# Tuning a nanobody against a phage coil-containing protein

The target is a coil-containing protein, or possibly one domain of it, from an unclassified member of the Caudoviricetes, the tailed phages. The site is mostly helical and mixes hydrophobic side chains with polar hydrogen-bonding groups.

Target sequence: MTKLYRSHKLALATPMNRIDYNIYRGWELPSNENGSDEGYLVEYLDSGEPNHPEHKGYISWSPKGVFDSGHSEEREDLKGRLIKESECLEDKINNLGIMLNKGKPDFIDTKHWELMVNQHVYMFSYHEILIKRIKLLS

Starting design, a 118-residue nanobody (VHH): QVQLVETGGGLVQPGGSLKLSCAASGSTISDDIVGWYRQAPGKQRELVATMPSSGTIYSEDSVKGRFTISRDNAKNTVYLQMNSLKPEDTAVYYCNAADISYGVRLYWGQGTQVTVSS

Predicted complex (target, then binder):
Amino acid sequence: MTKLYRSHKLALATPMNRIDYNIYRGWELPSNENGSDEGYLVEYLDSGEPNHPEHKGYISWSPKGVFDSGHSEEREDLKGRLIKESECLEDKINNLGIMLNKGKPDFIDTKHWELMVNQHVYMFSYHEILIKRIKLLS
Amino acid sequence: QVQLVETGGGLVQPGGSLKLSCAASGSTISDDIVGWYRQAPGKQRELVATMPSSGTIYSEDSVKGRFTISRDNAKNTVYLQMNSLKPEDTAVYYCNAADISYGVRLYWGQGTQVTVSS
């Protein structure tokens, strides 16, 4: 039975279009692929056997849209981590708000809906605090 | 920047009625999720009623059938009609508006006191 999973692996990514990655691997670009497609050379340090002598991890190529939809930049400093946290929270606030704005569906009981409405308000408060913390580090 | 101002609070006898108004200025709230909350002394603020821009009105069980949230988008105003008031409804009532269309902003009014006493 097929089940939904979310990946949590770290990846190194270097901007590289499709043709440049194929050249890097010593491969010929398949005739049905567009060499100018934007993307990344992606390296997984904790997944699979290395497959290129210049890399410690497993490398592959990913289209830019596919990679960006599933990954976000890992930041090393406190301010950077807070900025990323606030951006992620902002997306969650917007997504929950869109759902709330459509009204309660029949399969959600009223008590659960009340918790979702309250959760949304608390998420705004959390976001406000993150913004204030970021401002203090600026 | 949206500014919310509540009016209509006051002293009322048990069984009485009040209609609270929350006038918005600075931007329209017609697409916002709007709500009324209340906070009694020594208690946490609690949801009373909420109204998405589309969809079903929600009212907290203790006020269901007695309080009705509504909005008039032409006047940029949210209302709370409060009927059959009880002493336990005594609280400061706050309106809010959540703007999720561009950026993340939650606006609160400063509140209006409702006191229900014999």

Numbering is sequential along each chain and follows no antibody scheme. Every structure and binding verdict here comes from calculation, and none from experiment. A script picks the swaps and applies them to the incumbent, the best design so far.

## 1. D31S+P52N+L106E

Binder Asp31 in CDR1 grazes target Asn101, and Pro52 in CDR2 rests against it. Binder Leu106 in CDR3 contacts target Val121 and Phe124. The mutant underperforms the starting design in silico and is dropped. No reliable pose emerges. Putting a charge against hydrophobic residues may be costly, but the three swaps cannot be separated.

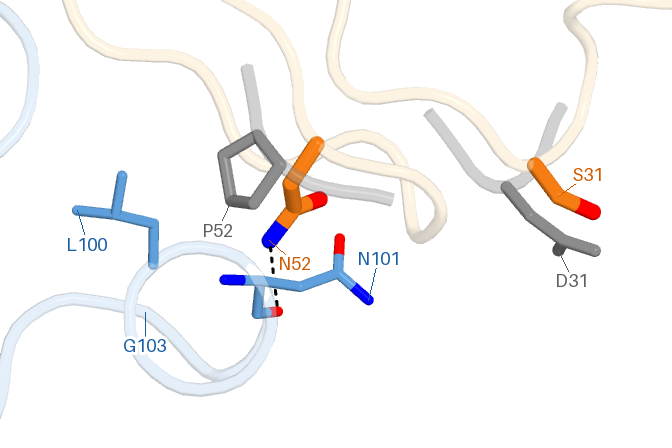
P52N and D31S near target Leu100, Asn101 and Gly103, with old side chains gray, new ones orange and target residues blue. The close-ups each come from a single predicted structure, whose polar contacts are dashed; the text follows the consensus of the predictions, so the two can differ.

## 2. P52Y+S54E

Binder Pro52 leans on target Asn101, whose backbone hydrogen-bonds with binder Ser54. The calculation favors this pair, making it the incumbent.

Tyr52 contacts target Leu100, Asn101 and His120 and hydrogen-bonds to the histidine. Glu54 lies against target Asn101 and Lys102, bonding backbone to backbone with the former. The pose shifts: binder Ile33 loses its packing, while Leu47 and Tyr58 reach target Val121 and Val117, respectively. Tyrosine's reach and polar tip plausibly help, though neither swap is isolated.

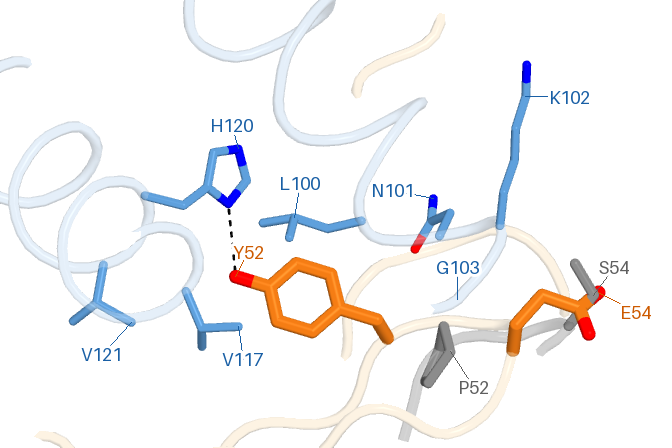
P52Y and S54E with target residues including Leu100, Asn101, Lys102 and His120.

## 3. S53A

Ser53 in the binder's CDR2 touches target Asn101 and hydrogen-bonds to it through both backbone and side chain. Alanine outperforms it in silico and is carried forward. Ala53 keeps the backbone bond and the packing, suggesting that the hydroxyl's bonds do not repay the cost of removing it from water.

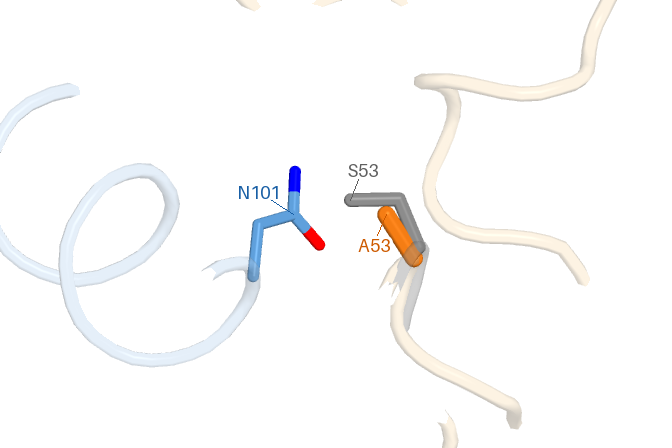
S53A beside target Asn101.

## 4. A53G

This swap removes the methyl group of binder Ala53, which nestles against target Asn101. The mutant is strongly disfavored by the calculation, so alanine stays. Gly53 retains the backbone hydrogen bond but loses the packing. That loss, perhaps with added loop flexibility, is the likely cause.

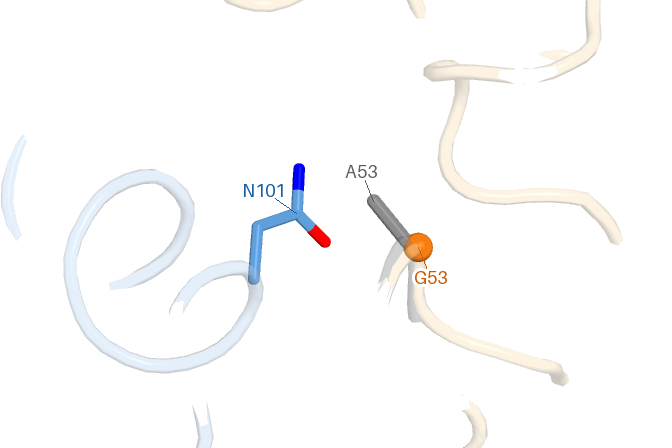
A53G beside target Asn101.

## 5. Y52L+E54D+Y58H

All three swaps fall in CDR2. Tyr52 engages target Leu100, Asn101 and His120, Glu54 runs along target Asn101 to Gly103, and Tyr58 covers target Val117 and Val121. In silico, the mutant underperforms badly and is discarded. It cannot be placed with confidence, so contacts offer no explanation, though shrinking three interface side chains may leave gaps.

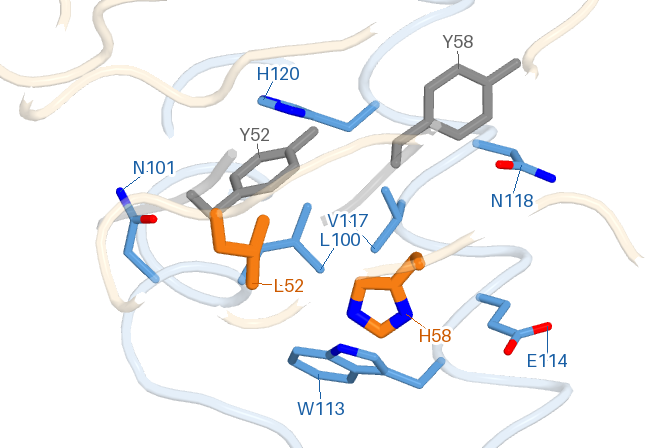
Y52L and Y58H with target residues including Leu100, Trp113, Val117 and His120.

## 6. T56Q

Binder Thr56, also in CDR2, sits against target Trp113 and hydrogen-bonds to it. The calculation disfavors glutamine by a wide margin, and threonine remains. There is no dependable pose to inspect. Possibly a longer, more flexible side chain cannot reproduce threonine's close fit.

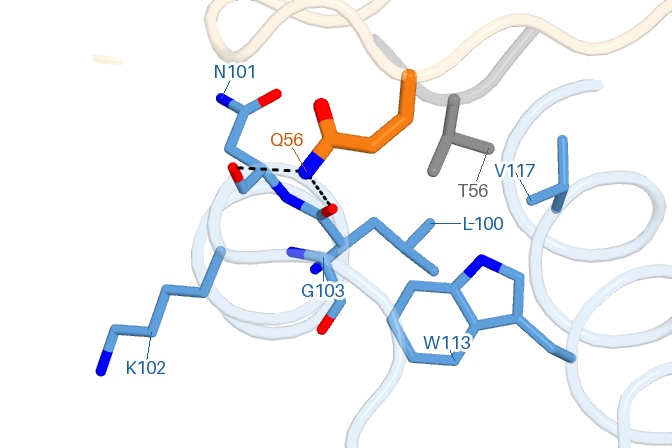
T56Q with target residues including Leu100, Trp113 and Val117.

## 7. Y58R+I100V+G103D

Binder Tyr58 covers target Val117 and Val121. In CDR3, Ile100 contacts target Asn94 and Gly97, while Gly103 skims target Glu90 and Asn94. The combination underperforms in silico, leaving the incumbent in place.

Arg58 keeps both valine contacts and adds a hydrogen bond to target Asn118. Val100 keeps isoleucine's partners, and Asp103 only brushes target Asn94. These contacts do not explain the decline, although partly burying a new charge could.

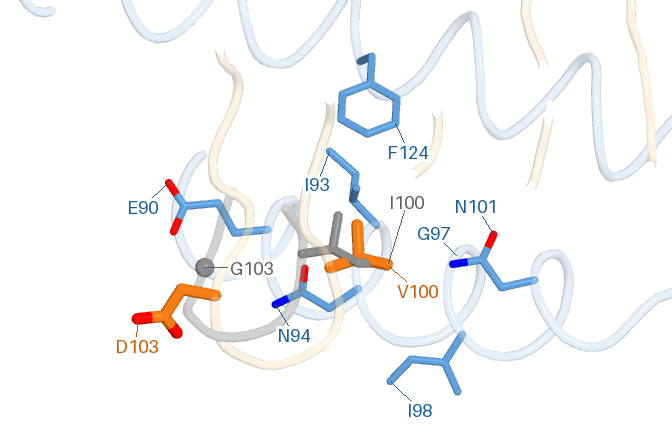
I100V and G103D with target residues including Glu90, Asn94 and Gly97.

## 8. Y52F+E54S+V104P

Binder Tyr52 hydrogen-bonds to target His120, and Glu54 lines target Asn101 to Gly103. Val104 in CDR3 meets target Glu90, Ile93, Phe124 and His127. This mutant is disfavored by the calculation and set aside.

Phe52 still touches target Leu100 and His120 but lacks the hydrogen bond. Ser54 gains a bond to the backbone of target Leu100, while Pro104 contacts only target Glu90 and Asn94. Either the missing histidine bond or the lost hydrophobic packing in CDR3 could be responsible.

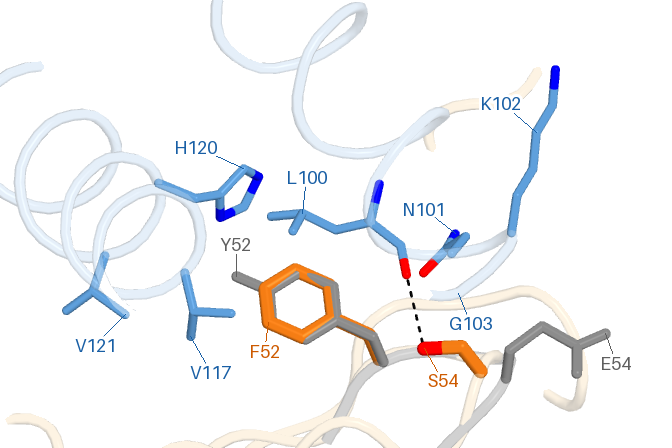
Y52F and E54S with target residues including Leu100, Asn101 and His120.

## 9. E54S+A98K+S101G

Binder Glu54 lies along target Asn101 to Gly103. In CDR3, Ala98 touches target Phe124, and Ser101 has no stable partner. The mutant outperforms the incumbent in silico, and all three swaps are carried forward.

Ser54 keeps the backbone bond with target Asn101 and adds a hydrogen bond to the backbone of target Leu100. Lys98 rests on target Phe124, and the backbone of Gly101 bonds to target Asn94. The new bonds may help, but no single swap can be credited.

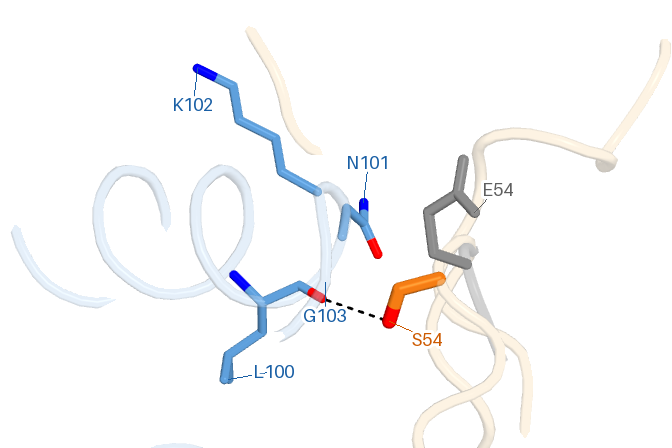
E54S beside target Leu100, Asn101, Lys102 and Gly103.

## 10. Y52N

Binder Tyr52 now bridges target Leu100 and His120, still hydrogen-bonding to the latter. Asparagine is heavily disfavored by the calculation, so tyrosine stays. No trustworthy pose results. An amide can form hydrogen bonds, but this one probably lacks the ring's reach and packing surface.

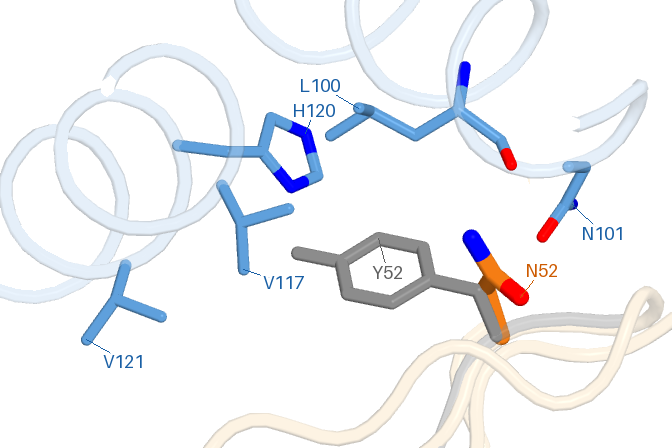
Y52N overlaid on the incumbent's pose, with target residues including Leu100 and His120.

## 11. S54D+G101N

Binder Ser54 bonds to the target backbone at Leu100 and Asn101, and binder Gly101 bonds to target Asn94. The pair underperforms sharply in silico and is rejected.

Those bonds all disappear: Asp54 contacts target Gly103, and the binder's new Asn101 merely grazes target Ile98. A charged aspartate cannot replace serine as a hydrogen-bond donor, but neither can the glutamate accepted earlier. Aspartate's shorter geometry or the second swap may therefore matter.

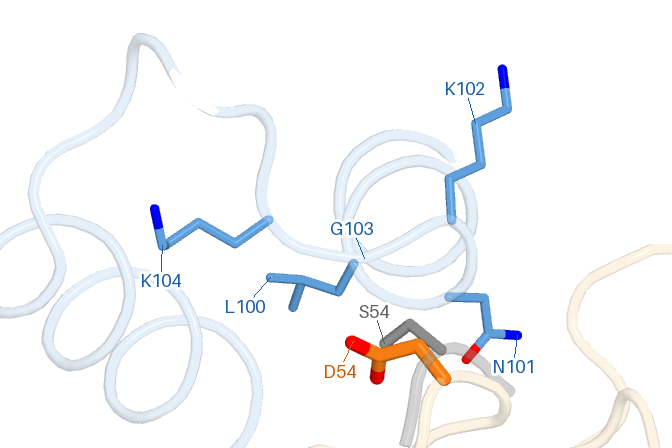
S54D beside the target stretch from Leu100 to Lys104.

## 12. Y52M+Y102A+G103L

Binder Tyr52 engages target Leu100 and His120, whereas Tyr102 and Gly103 in CDR3 only skim target Asn94. The calculation strongly disfavors the mutant, and the incumbent holds. The mutant's placement is uncertain. Losing the ring at position 52 is a reasonable suspect given Y52N, though the CDR3 swaps may contribute.

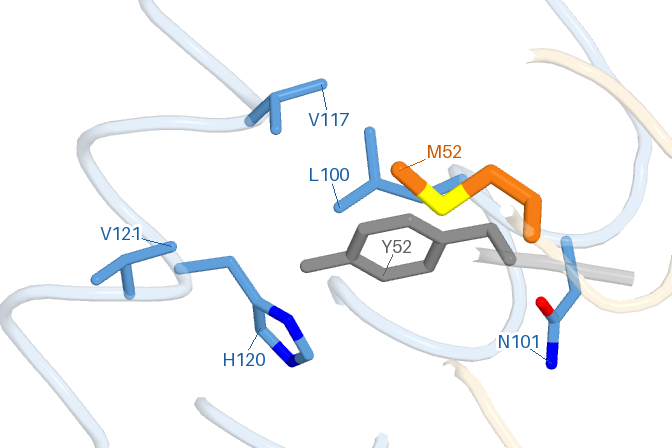
Y52M with target residues including Leu100, Val117 and His120.

## 13. I100T+G101S+Y102H

Binder Ile100 contacts target Asn94, Gly97 and Ile98. Its neighbor Gly101 bonds to target Asn94, which Tyr102 lightly touches. The result is a virtual tie in silico, so the incumbent is kept.

Thr100 makes only glancing contacts, and Ser101 and His102 have no consistent partners. Losing these interactions at no clear cost suggests that this stretch of CDR3 contributes little.

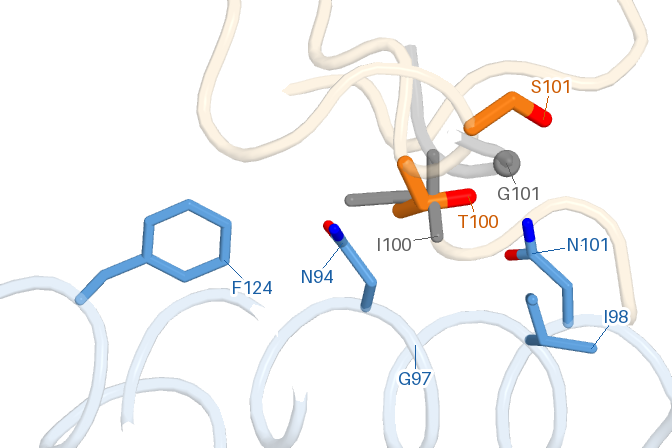
I100T and G101S with target residues including Asn94, Gly97 and Ile98.

## 14. I33V+Y58F+Y102L

Binder Ile33 in CDR1 brushes target Gly97, Asn101 and His120. Binder Tyr58 covers target Val117 and Val121, and Tyr102 skims target Asn94. Together the swaps underperform in silico and are dropped.

Val33 and Leu102 stay peripheral, while Phe58 keeps both valines and adds target Asn118. Binder Ile100 and Leu106 also gain contact with target Phe124. Nothing in these contacts clearly accounts for the decline.

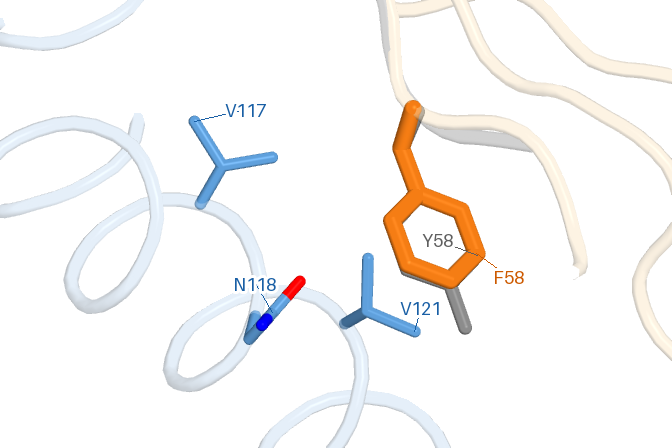
Y58F beside target Val117, Asn118 and Val121.

## 15. T56F

Binder Thr56 both touches target Trp113 and hydrogen-bonds to it. Phenylalanine underperforms by a large margin in silico and is not retained.

Phe56 contacts target Trp113 and Val117 without that bond. Nearby, binder Ala53 loses its packing and Ser54 loses its bonds to the target backbone. The bulky ring appears to dislodge CDR2, a cost that new contacts elsewhere do not offset.

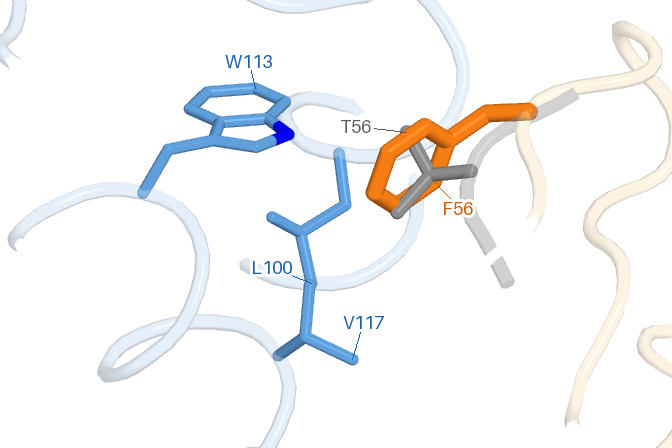
T56F beside target Leu100, Trp113 and Val117.

## 16. Y52W+G101W

Binder Tyr52 meets target Leu100 and bonds to target His120, while binder Gly101 bonds to target Asn94. The calculation has no clear preference, and the incumbent stays.

Trp52 preserves the histidine bond and spreads across target Leu100, Val117, His120 and Val121. Trp101 finds no steady partner, and binder Thr56 loses its bond to target Trp113. Tryptophan looks like a workable substitute at position 52, although gains and losses may be cancelling.

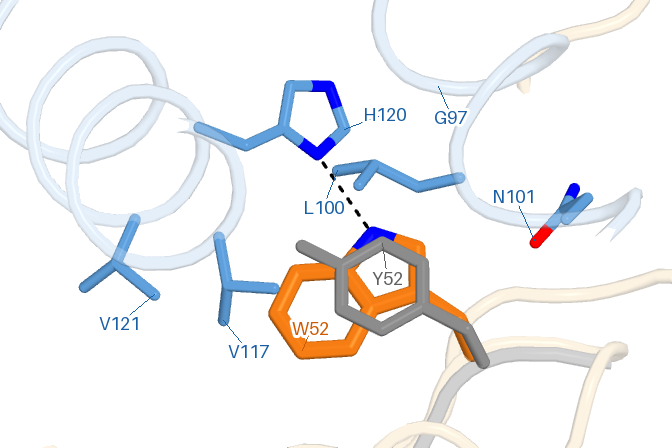
Y52W with target residues including Leu100, Val117, His120 and Val121.

## 17. I100L

Binder Ile100 lies against target Asn94, Gly97 and Ile98. Its isomer leucine performs about equally in silico, so isoleucine remains. The new side chain contacts only target Gly97, while framework Arg45 gains a salt bridge to target Glu128. As in mutant 13, the exact fit at binder position 100 seems unimportant.

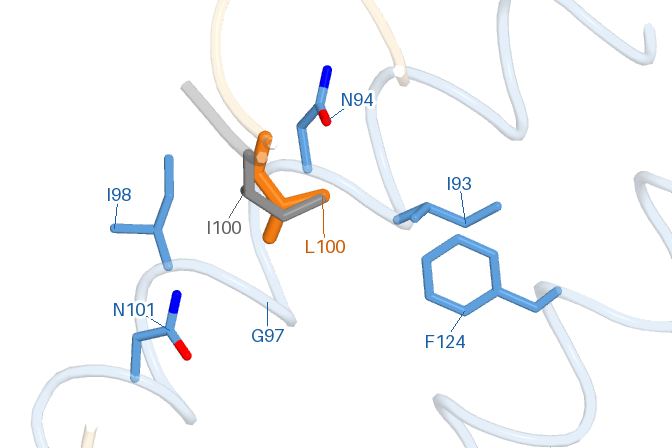
I100L with target residues including Asn94, Gly97 and Ile98.

## 18. A53N

Binder Ala53 touches target Asn101 and bonds to it through the backbone. Asparagine is disfavored by the calculation, and alanine is kept. Asn53 makes the same contacts, so they leave the result unexplained. As with serine, a polar group here may cost more to desolvate than it returns.

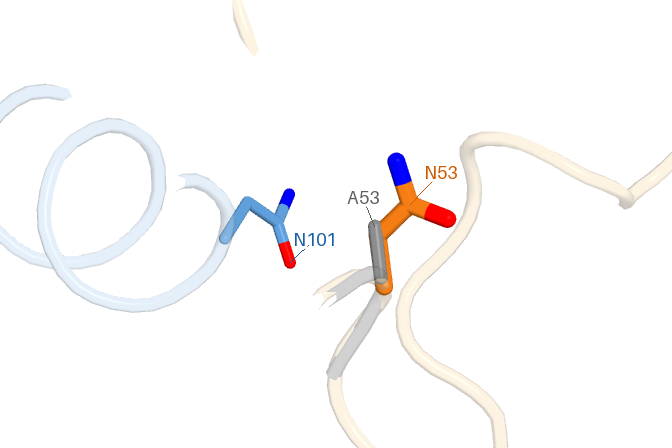
A53N beside target Asn101.

## The final design

The overall best is mutant 9, which carries P52Y+S53A+A98K+S101G relative to the start, with position 54 back at its original serine. It far outperforms the starting design in silico, and its predicted interface is moderately confident.

Final sequence: QVQLVETGGGLVQPGGSLKLSCAASGSTISDDIVGWYRQAPGKQRELVATMYASGTIYSEDSVKGRFTISRDNAKNTVYLQMNSLKPEDTAVYYCNAKDIGYGVRLYWGQGTQVTVSS

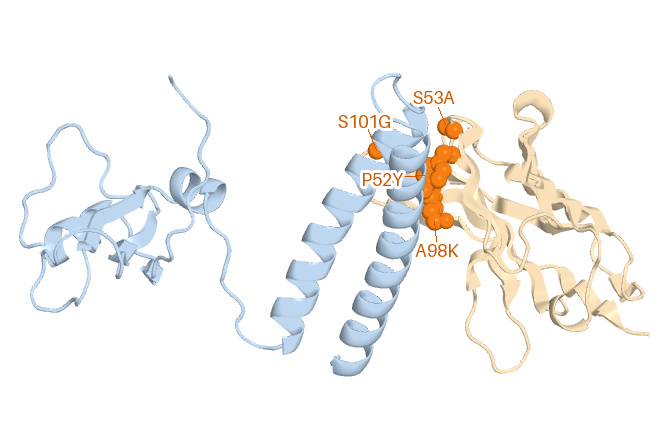
The whole final complex, with the target pale blue, the binder pale orange and side chains that differ from the start as orange spheres.

## What this target wants from a binder

The predictions favor an interface built around CDR2. At binder position 52, they prefer an aromatic side chain that covers target Leu100 and hydrogen-bonds to target His120: tyrosine, or possibly tryptophan. Alanine is preferred at 53 over glycine, serine and asparagine. Serine at 54 fits the target backbone, though glutamate is also accommodated, and compact threonine at 56 suits target Trp113.

Binder Tyr58 covers target Val117 and Val121, and binder Val104 covers target Ile93 and Phe124. Both look worth keeping, although their replacements appear only alongside other swaps. Lys98 also contacts target Phe124, but its own contribution is unresolved. Binder positions 100 to 102 seem more forgiving.

The calculations argue against non-aromatic replacements at 52, glycine at 53, long or bulky side chains at 56 and, less certainly, aspartate at 54. Extra contacts elsewhere do not reliably improve predicted binding, so the predictions favor preserving the fit of CDR2 first.